Side-chain substitutions in a minibinder against a PaaX family protein

The target is a PaaX family transcriptional regulator C-terminal domain-containing protein from Micrococcaceae.

Target sequence: MRPKVAQWWDLTALDEQFGDFLSLYGGAVQQWSALVGENPGDALAASTPELRREAFRYYIPMLTLWRRFPYRDPSLPLEYLPEGWKGPAARNAFLSTHRLIAPLAAAHAHELIHSGARLAAP

Starting binder sequence: MSMKEKVKKKVEEFKEQARKEIKEYNAEDEEDIEEMELFLWFNANESLQELLDENGYYKEEKEIFDPFEKEAKKLVKELRKKNGR

Here is the predicted structure of the unmutated complex.
């Protein structure tokens, strides 16, 4: 049995990690909406292959980093979280960016599968 | 089947498919290698998401993600070796 609770109670280190995420991605949805608008469906429909590739190259590292965070709902009551807790802000930054550009990134990944030799072809 | 066994099975399926894709991929430059690397990470994330969807939300996603991440890192090394990088 793994001591899961002990891994999640270092709230200072976890909050620092959320701060690092915000440093990289806190402005991401604003930057992307300036490029593609605020509606993901419209963004996908109007996208170029180059835009979808750029979204893919941006999104995958962001998603992979987000997956490394421990579950953000610890057993401690929320009133005991450090003042200025960055979890909600980091979650909002991830989710808003994800909603906007994940379809673009997925479309590029799908194109790679179906055109398998495209990257190697002249 | 236990969740541990489901994770192990899904990781093996991910590895098998990834190795087929690496074998068939011919990179011409570093940008091509980086593209396939990101694609391997995309598939690792998708394999994890499929498992989570089949079993409901799971509080310990990091623990479940760790074996996918470990194998993805190995596969990136294999990709780079195959292409002389």
């Amino acid at each position: 049995m793994r001591p899961k609770v002990a891994q999640w109670w270092d709230l200072t280190a976890l909050d620092e990690q959320f701060g690092d995420f915000l440093s990289l991605y806190g402005g991401a949805v604003q930057q992307w909406s300036a490029l593609v608008g605020e509606n993901p469906g419209d963004a996908l429909a109007a996208s170029t292959p180059e835009l979808r590739r750029e979204a893919f190259r941006y999104y995958i590292p962001m998603l992979t980093l987000w997956r490394r965070f421990p579950y953000r709902d610890p057993s401690l009551p929320l009133e005991y979280l450090p003042e200025g807790w960055k979890g909600p802000a980091a979650r909002n930054a991830f989710l808003s960016t994800h909603r906007l550009i994940a379809p673009l990134a997925a479309a590029h990944a799908h194109e790679l599968i179906h055109s398998g030799a495209r990257l190697a072809a002249p | 089947m236990s969740m541990k066994e489901k994770v192990k099975k899904k990781v093996e399926e991910f590895k098998e498919q990834a190795r087929k894709e690496i074998k068939e991929y011919n990179a011409e430059d570093e940008e091509d290698i980086e593209e396939m690397e990101l694609f391997l990470w995309f598939n690792a994330n998708e394999s994890l998401q499929e498992l989570l969807d089949e079993n409901g939300y799971y509080k310990e996603e990091k623990e479940i993600f760790d074996p996918f991440e470990k194998e993805a890192k190995k596969l990136v090394k294999e990709l780079r070796k195959k292409n002389g990088r």

None of these binders has been made or assayed, so all structures and binding effects are computed predictions.

The first candidate makes two substitutions in the starting binder, p.Glu31Asp and p.Gln49His. Both lie in helix 2, where Glu31 forms a salt bridge with target Arg53 and Gln49 hydrogen-bonds to target Arg67. The pair is predicted to impair binding, and the starting design remains the baseline. No reliable model of the complex emerges. The shorter aspartate or the rigid histidine ring may struggle to reach its arginine.

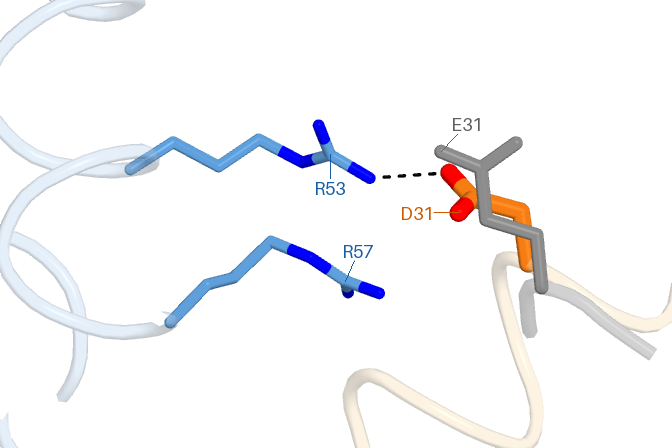
The binder substitution p.Glu31Asp near target Arg53 and Arg57, with the old side chain in gray, the new one in orange and target residues in blue. Throughout, dashed lines are the polar contacts of just the one model drawn; the description keeps to bonds found in a majority of the models.

The next candidate combines p.Phe42Tyr and p.Lys62Glu. Binder Phe42 lies against target Phe56, Ile60, Ala106 and Ala109, while Lys62, in binder helix 3, rests on target Arg68, Phe69 and Pro70. This design is predicted to bind better and becomes the baseline. Tyr42 keeps the old contacts except that with Ala106, and Glu62 has no consistent partner. Tyrosine seems to preserve the aromatic fit to this nonpolar patch, but the contacts do not explain the gain.

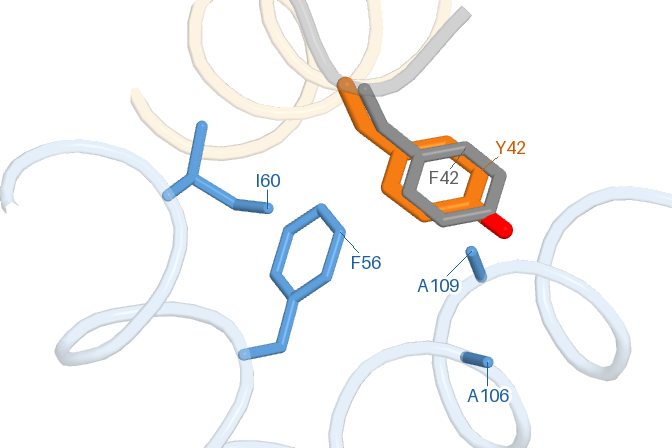
The site of p.Phe42Tyr, with target Phe56, Ile60, Ala106 and Ala109.

The substitutions p.Glu35Pro, p.Leu38Phe and p.Phe65Leu come together. Binder Glu35 pairs with target Arg53 and Arg57, hydrogen-bonds to His108 and touches Leu112. Binder Leu38 nestles among target Phe56, Arg57, Ile60 and Pro61, and binder Phe65 meets target Thr64, Arg67 and Arg68. The combination is expected to reduce affinity sharply and is discarded. The binder can no longer be placed with confidence. Proline removes a charge and may distort helix 2, although crowding by Phe38 or looser packing by Leu65 could also contribute.

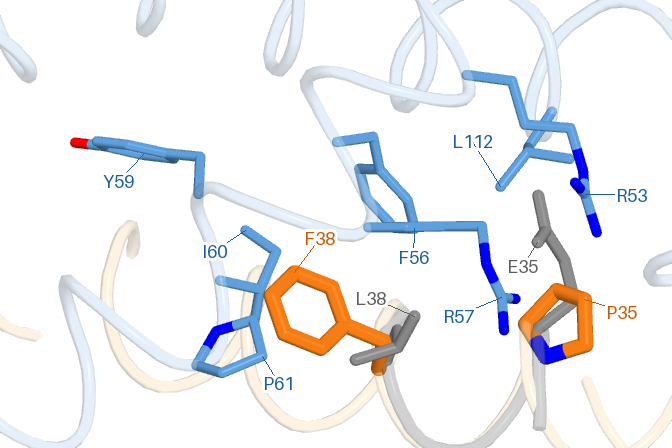
The substitutions p.Leu38Phe and p.Glu35Pro, overlaid on the earlier pose near target Arg53, Phe56, Arg57, Ile60, Pro61 and Leu112.

Another candidate pairs p.Tyr25Val with p.Asn45Leu. Tyr25, in a binder loop, touches target Arg118 and Leu119. Asn45, in binder helix 2, contacts target Leu63 and hydrogen-bonds to Thr64 and Arg67. Predicted binding is far worse, so the baseline stands. There is no dependable pose to inspect, but leucine cannot make the amide's hydrogen bonds and valine offers less surface than tyrosine. Either loss could matter.

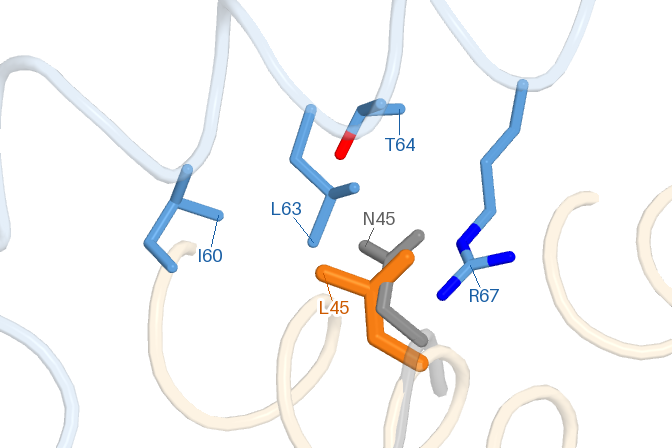
The substitution p.Asn45Leu, overlaid on the earlier pose beside target Ile60, Leu63, Thr64 and Arg67.

On its own, p.Asn45His replaces the same asparagine, with its contacts to target Leu63, Thr64 and Arg67. It is predicted to improve binding and is carried forward. His45 keeps both hydrogen bonds, packs against all three residues and adds a backbone hydrogen bond with Arg67. Nearby, binder Glu61 gains a salt bridge to target Arg67, while binder Phe65 loses contact with target Arg68. The imidazole ring probably suits this partly polar site because it adds packing surface while still donating and accepting hydrogen bonds.

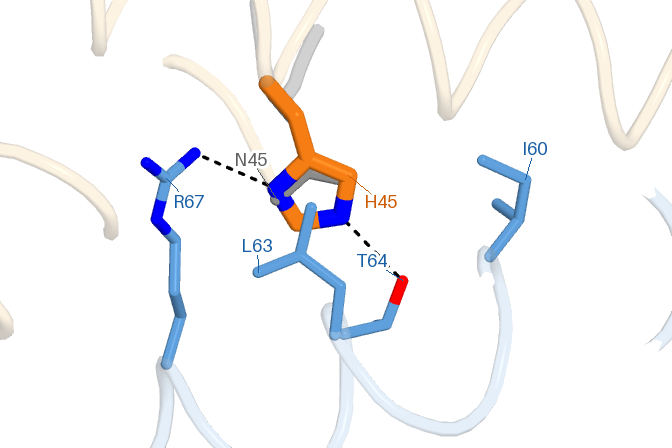
The site of p.Asn45His, with target Ile60, Leu63, Thr64 and Arg67.

The following candidate carries p.Glu12Lys, p.Ala18Val and p.Trp41Tyr. Glu12 and Ala18, in binder helix 1, make no lasting contact with the target, whereas Trp41 in helix 2 leans on target Ile60 and Thr64. The set is predicted to be harmless but offers no gain, and it is not kept. Lys12 and Val18 stay out of the interface, Tyr41 retains only the Thr64 contact, and binder Glu61 now touches target Arg72. A smaller aromatic ring appears sufficient at position 41.

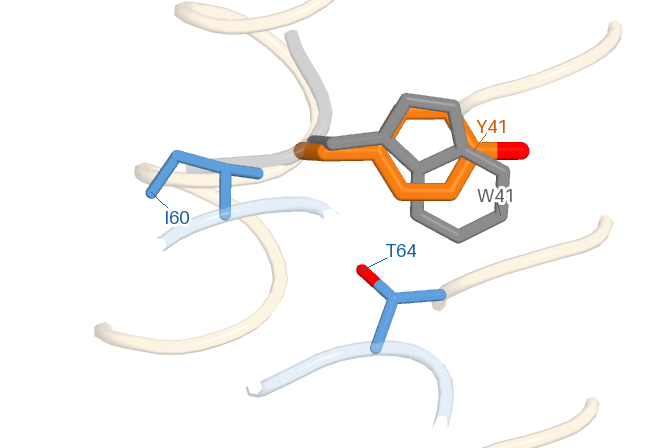
The substitution p.Trp41Tyr beside target Ile60 and Thr64.

Next, p.Leu48Phe, p.Gln49Lys and p.Glu61Asp alter the binder residues around target Arg67. Leu48 packs against that arginine, Gln49 hydrogen-bonds to it, and Glu61 forms salt bridges with both it and target Arg72. The candidate is predicted to bind worse and is set aside. Phe48 keeps the packing, but Lys49 loses the hydrogen bond and Asp61 only grazes target Pro70 and Arg72. Binder Glu60 picks up a salt bridge to Arg67 and a backbone hydrogen bond with Arg72, apparently without fully compensating. Lysine may be repelled here, and aspartate may be too short.

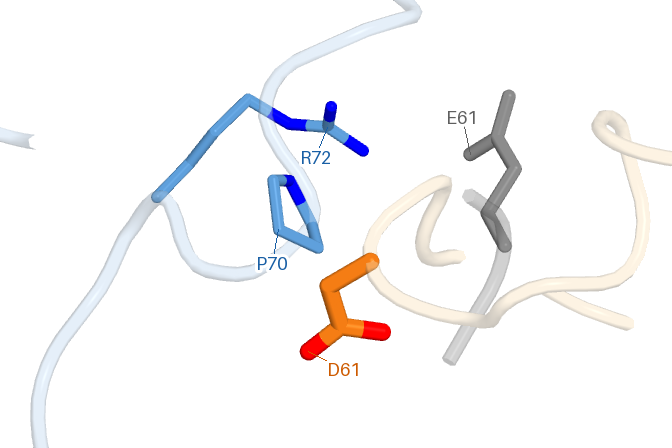
The substitution p.Glu61Asp near target Pro70 and Arg72, with the old binder overlaid on the new pose.

A further candidate contains p.Trp41Asn, p.His45Glu and p.Glu61Gln. In the baseline binder, Trp41 covers target Ile60 and Thr64, His45 engages target Leu63, Thr64 and Arg67, and Glu61 pairs with target Arg67 and Arg72. These changes are predicted to be very harmful and are dropped. The bound arrangement becomes uncertain. Removing two rings and a salt-bridging charge plausibly weakens this whole region, though no single substitution can be blamed.

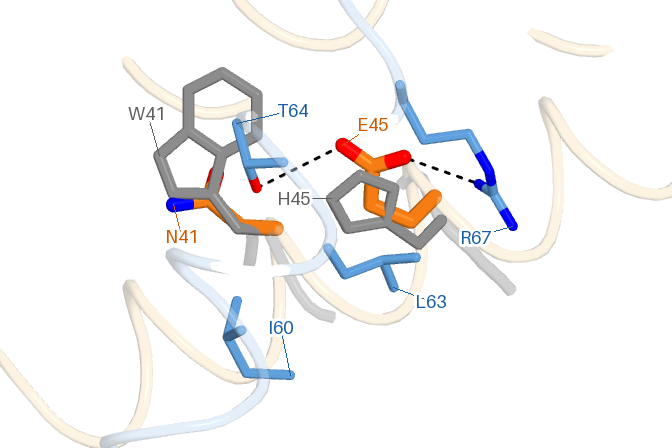
The substitutions p.His45Glu and p.Trp41Asn, with target Ile60, Leu63, Thr64 and Arg67.

The pair p.Phe39Tyr and p.His45Val follows. Binder Phe39 sits against target Ala109, Leu112 and Ile113, and binder His45 hydrogen-bonds to target Thr64 and Arg67. Affinity is expected to fall steeply, and neither change is retained. Without a trustworthy pose, the reasons are conjecture: the tyrosine hydroxyl may fit poorly in a nonpolar patch, and the valine side chain cannot form hydrogen bonds.

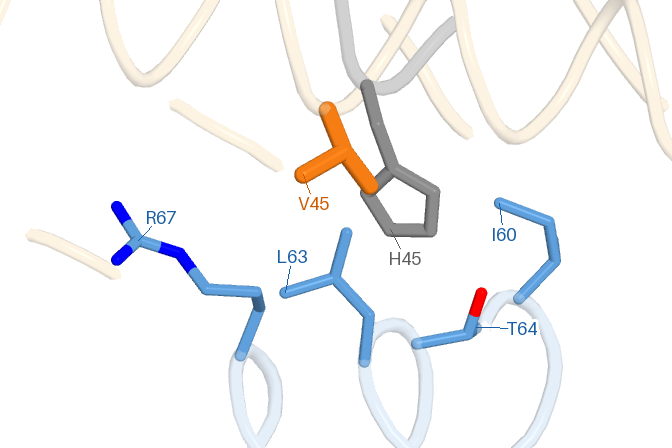
The site of p.His45Val, with target Ile60, Leu63, Thr64 and Arg67.

The next candidate brings together p.Glu21Tyr, p.Glu28Asp and p.Glu62Lys. In the binder, Glu21 of helix 1 brushes target Arg118, loop residue Glu28 has no regular partner, and Glu62 now touches target Arg68. The combination is expected to enhance affinity, and all three enter the baseline. Tyr21 lightly touches target Ile113, Asp28 remains unengaged, and the restored Lys62 lies along target Arg68, Phe69 and Pro70. Packing by lysine's long aliphatic stem is a plausible contributor, but it is not isolated, and the earlier candidate that removed this lysine was also favored.

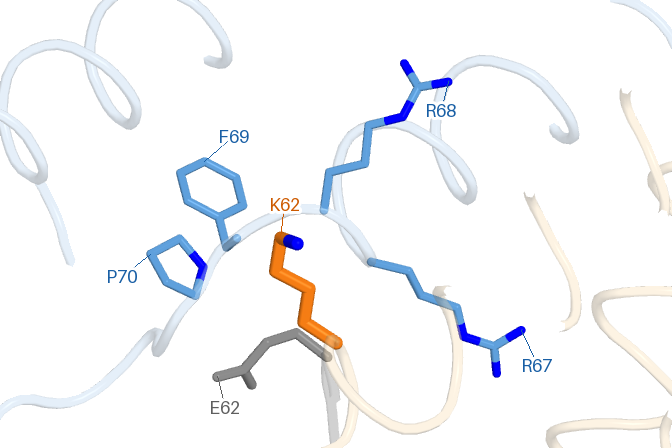
The substitution p.Glu62Lys beside target Arg67, Arg68, Phe69 and Pro70.

The single substitution p.Asn26Asp changes a binder loop residue with no persistent target contact. Predicted binding is essentially unchanged, so Asn26 stays. Asp26 makes only a glancing contact with target Arg118, probably too loose for the opposite charges to contribute much.

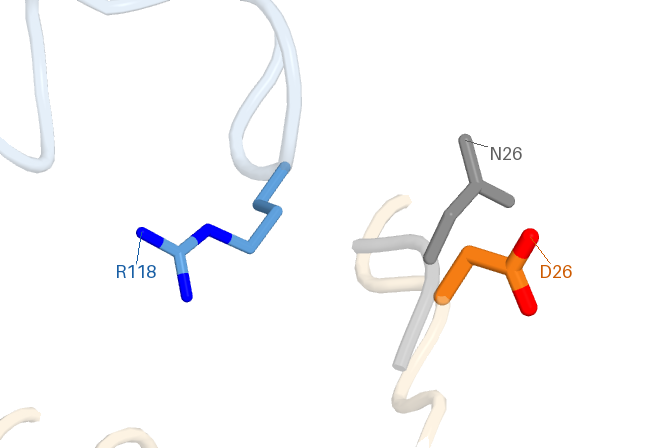
The site of p.Asn26Asp, with target Arg118.

In binder helix 1, p.Glu24Asn replaces a glutamate that skims target Ala117 and Arg118. It is predicted to be neutral and is not adopted. Asn24 rests on target Ala120, while binder Tyr21 and Tyr25 gain contacts with target Leu119 and Arg118, respectively. This terminal stretch of the target may be too flexible to reward extra packing.

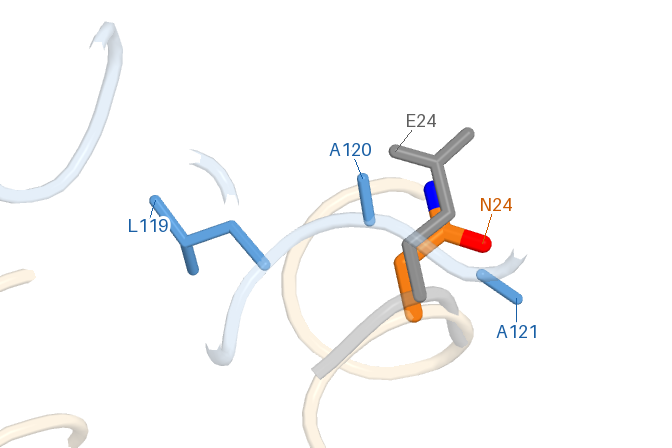
The substitution p.Glu24Asn near target Leu119, Ala120 and Ala121.

Three binder glutamates change in p.Glu24Leu, p.Glu31Trp and p.Glu61Trp. Glu24 lies at the edge of target Ala117 and Arg118, Glu31 pairs with target Arg53, and Glu61 pairs with target Arg67 and Arg72. The candidate is predicted to bind far worse, leaving the baseline in place. Leu24 meets target Ala120, Trp31 meets target Leu112, and Trp61 spreads over target Arg67 through Pro70. Among other shifts, binder Lys62 loses target Arg68 and Phe69, and binder Tyr42 loses target Ala106. The added nonpolar surface seems a poor exchange for the salt bridges, and Trp61 may also displace its neighbor.

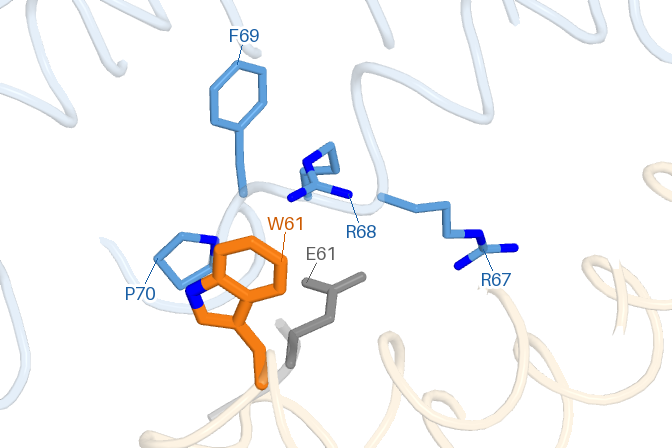
The substitution p.Glu61Trp near target Arg67, Arg68, Phe69 and Pro70, with the old binder overlaid on the new pose.

Another candidate joins p.His45Thr with p.Lys62Gly. Binder His45 contacts target Leu63, Thr64 and Arg67, and binder Lys62 covers target Arg68 through Pro70. The pair is predicted to impair binding severely and is rejected. Thr45 still touches Leu63 and Thor64 but loses the hydrogen bonds and the Arg67 contact, while Gly62 hardly reaches the target. Binder Tyr42 also parts from target Ala106. These losses apparently outweigh a new salt bridge from binder Glu35 to target Arg57 and the separation of binder Lys73 from the like charge of target Arg68.

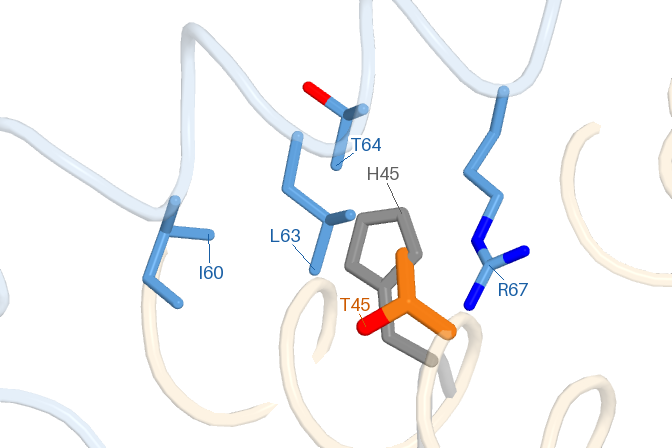
The site of p.His45Thr, with target Ile60, Leu63, Thr64 and Arg67.

Alone, p.Lys62Trp puts a large ring in place of the lysine lying on target Arg68, Phe69 and Pro70. Expected affinity is about the same, and lysine is retained. Trp62 touches the same residues, and binder Tyr25 and Asp32 gain contacts with target Arg118. The result suggests that position 62 can pack here without a positive charge and that extra bulk adds little.

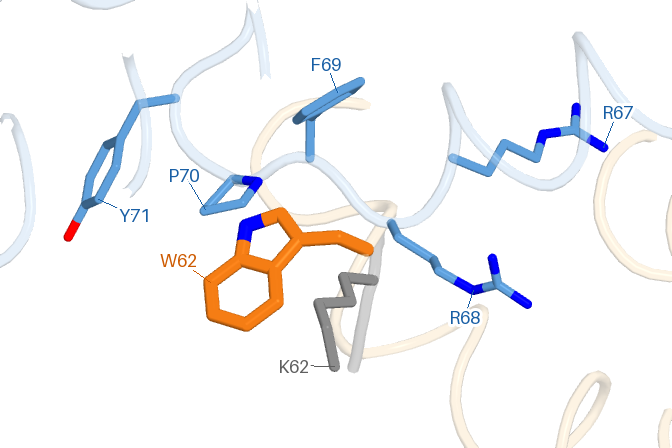
The substitution p.Lys62Trp beside target Arg67, Arg68, Phe69, Pro70 and Tyr71.

In binder helix 2, p.Asp32Ser replaces a residue that has no stable partner on the target. It is predicted to be harmless, with no benefit, and the baseline is unchanged. Ser32 is likewise unengaged, which probably explains why losing the charge matters so little.

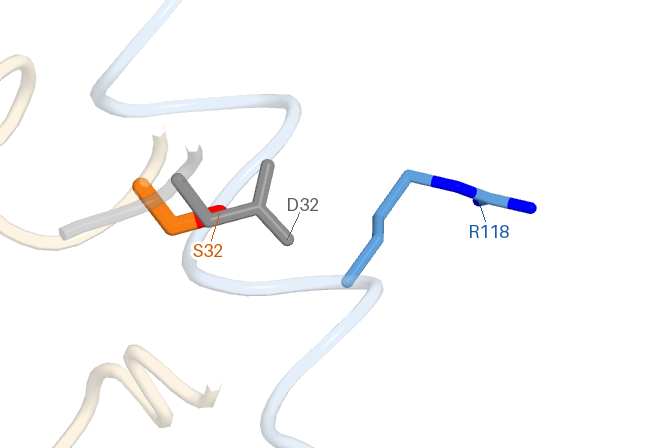
The site of p.Asp32Ser, with target Arg118.

The substitution p.Asn26Asp returns alongside p.Glu35Asp. Binder Asn26 has no lasting contact, whereas binder Glu35 pairs with target Arg53, hydrogen-bonds to His108 and touches Leu112. This candidate is predicted to bind about as well as the baseline and is not carried forward. Asp26 forms a backbone hydrogen bond with target Arg118. Asp35 gives up His108 and Leu112 but forms salt bridges with both target Arg53 and Arg57, so the gains and losses may roughly cancel.

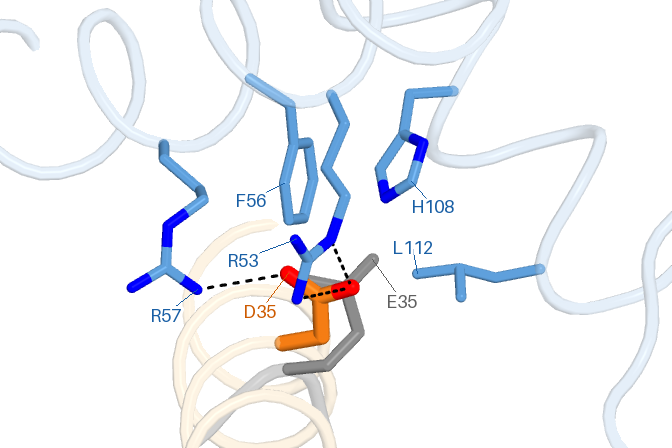
The substitution p.Glu35Asp among target Arg53, Phe56, Arg57, His108 and Leu112.

The best design overall carries p.Glu21Tyr, p.Glu28Asp, p.Phe42Tyr and p.Asn45His, with position 62 back at its original lysine. It is predicted to bind far better than the starting design, and its interface is modelled with confidence.

Final binder sequence: MSMKEKVKKKVEEFKEQARKYIKEYNADDEEDIEEMELFLWYNAHESLQELLDENGYYKEEKEIFDPFEKEAKKLVKELRKKNGR

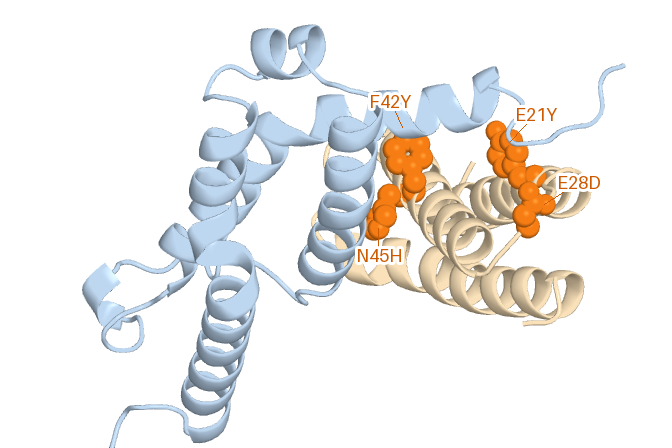
The final complex, with the target in pale blue, the binder in pale orange and the side chains that differ from the start as orange spheres.

For this target, the predictions favor a helix with a nonpolar face, flanked by acidic residues. Binder Leu38, Phe39 and Tyr42 cover the patch around target Phe56, Ile60, Ala109 and Leu112, and an aromatic residue at binder position 41, tryptophan or tyrosine, rests on target Thr64. The clearest preference is for histidine at binder position 45, where it both packs and hydrogen-bonds with target Thr64 and Arg67. Binder Leu48, Gln49 and Phe65 help to surround that arginine.

The target's arginines appear to want carboxylates within reach: binder Glu31 and an acid at position 35 for target Arg53, binder Glu61 for target Arg67 and Arg72, and the untested binder Glu69 for target Arg68. Lysine and tryptophan serve about equally at binder position 62, and the single changes at 24, 26 and 32 make little predicted difference. The predictions disfavor proline within helix 2, bulky rings in place of the salt-bridging glutamates, shorter acids at 31 and 61, and leucine, valine, threonine or glutamate at 45. Each of these warnings rests on candidates with several substitutions and is therefore less certain than the preference for His45.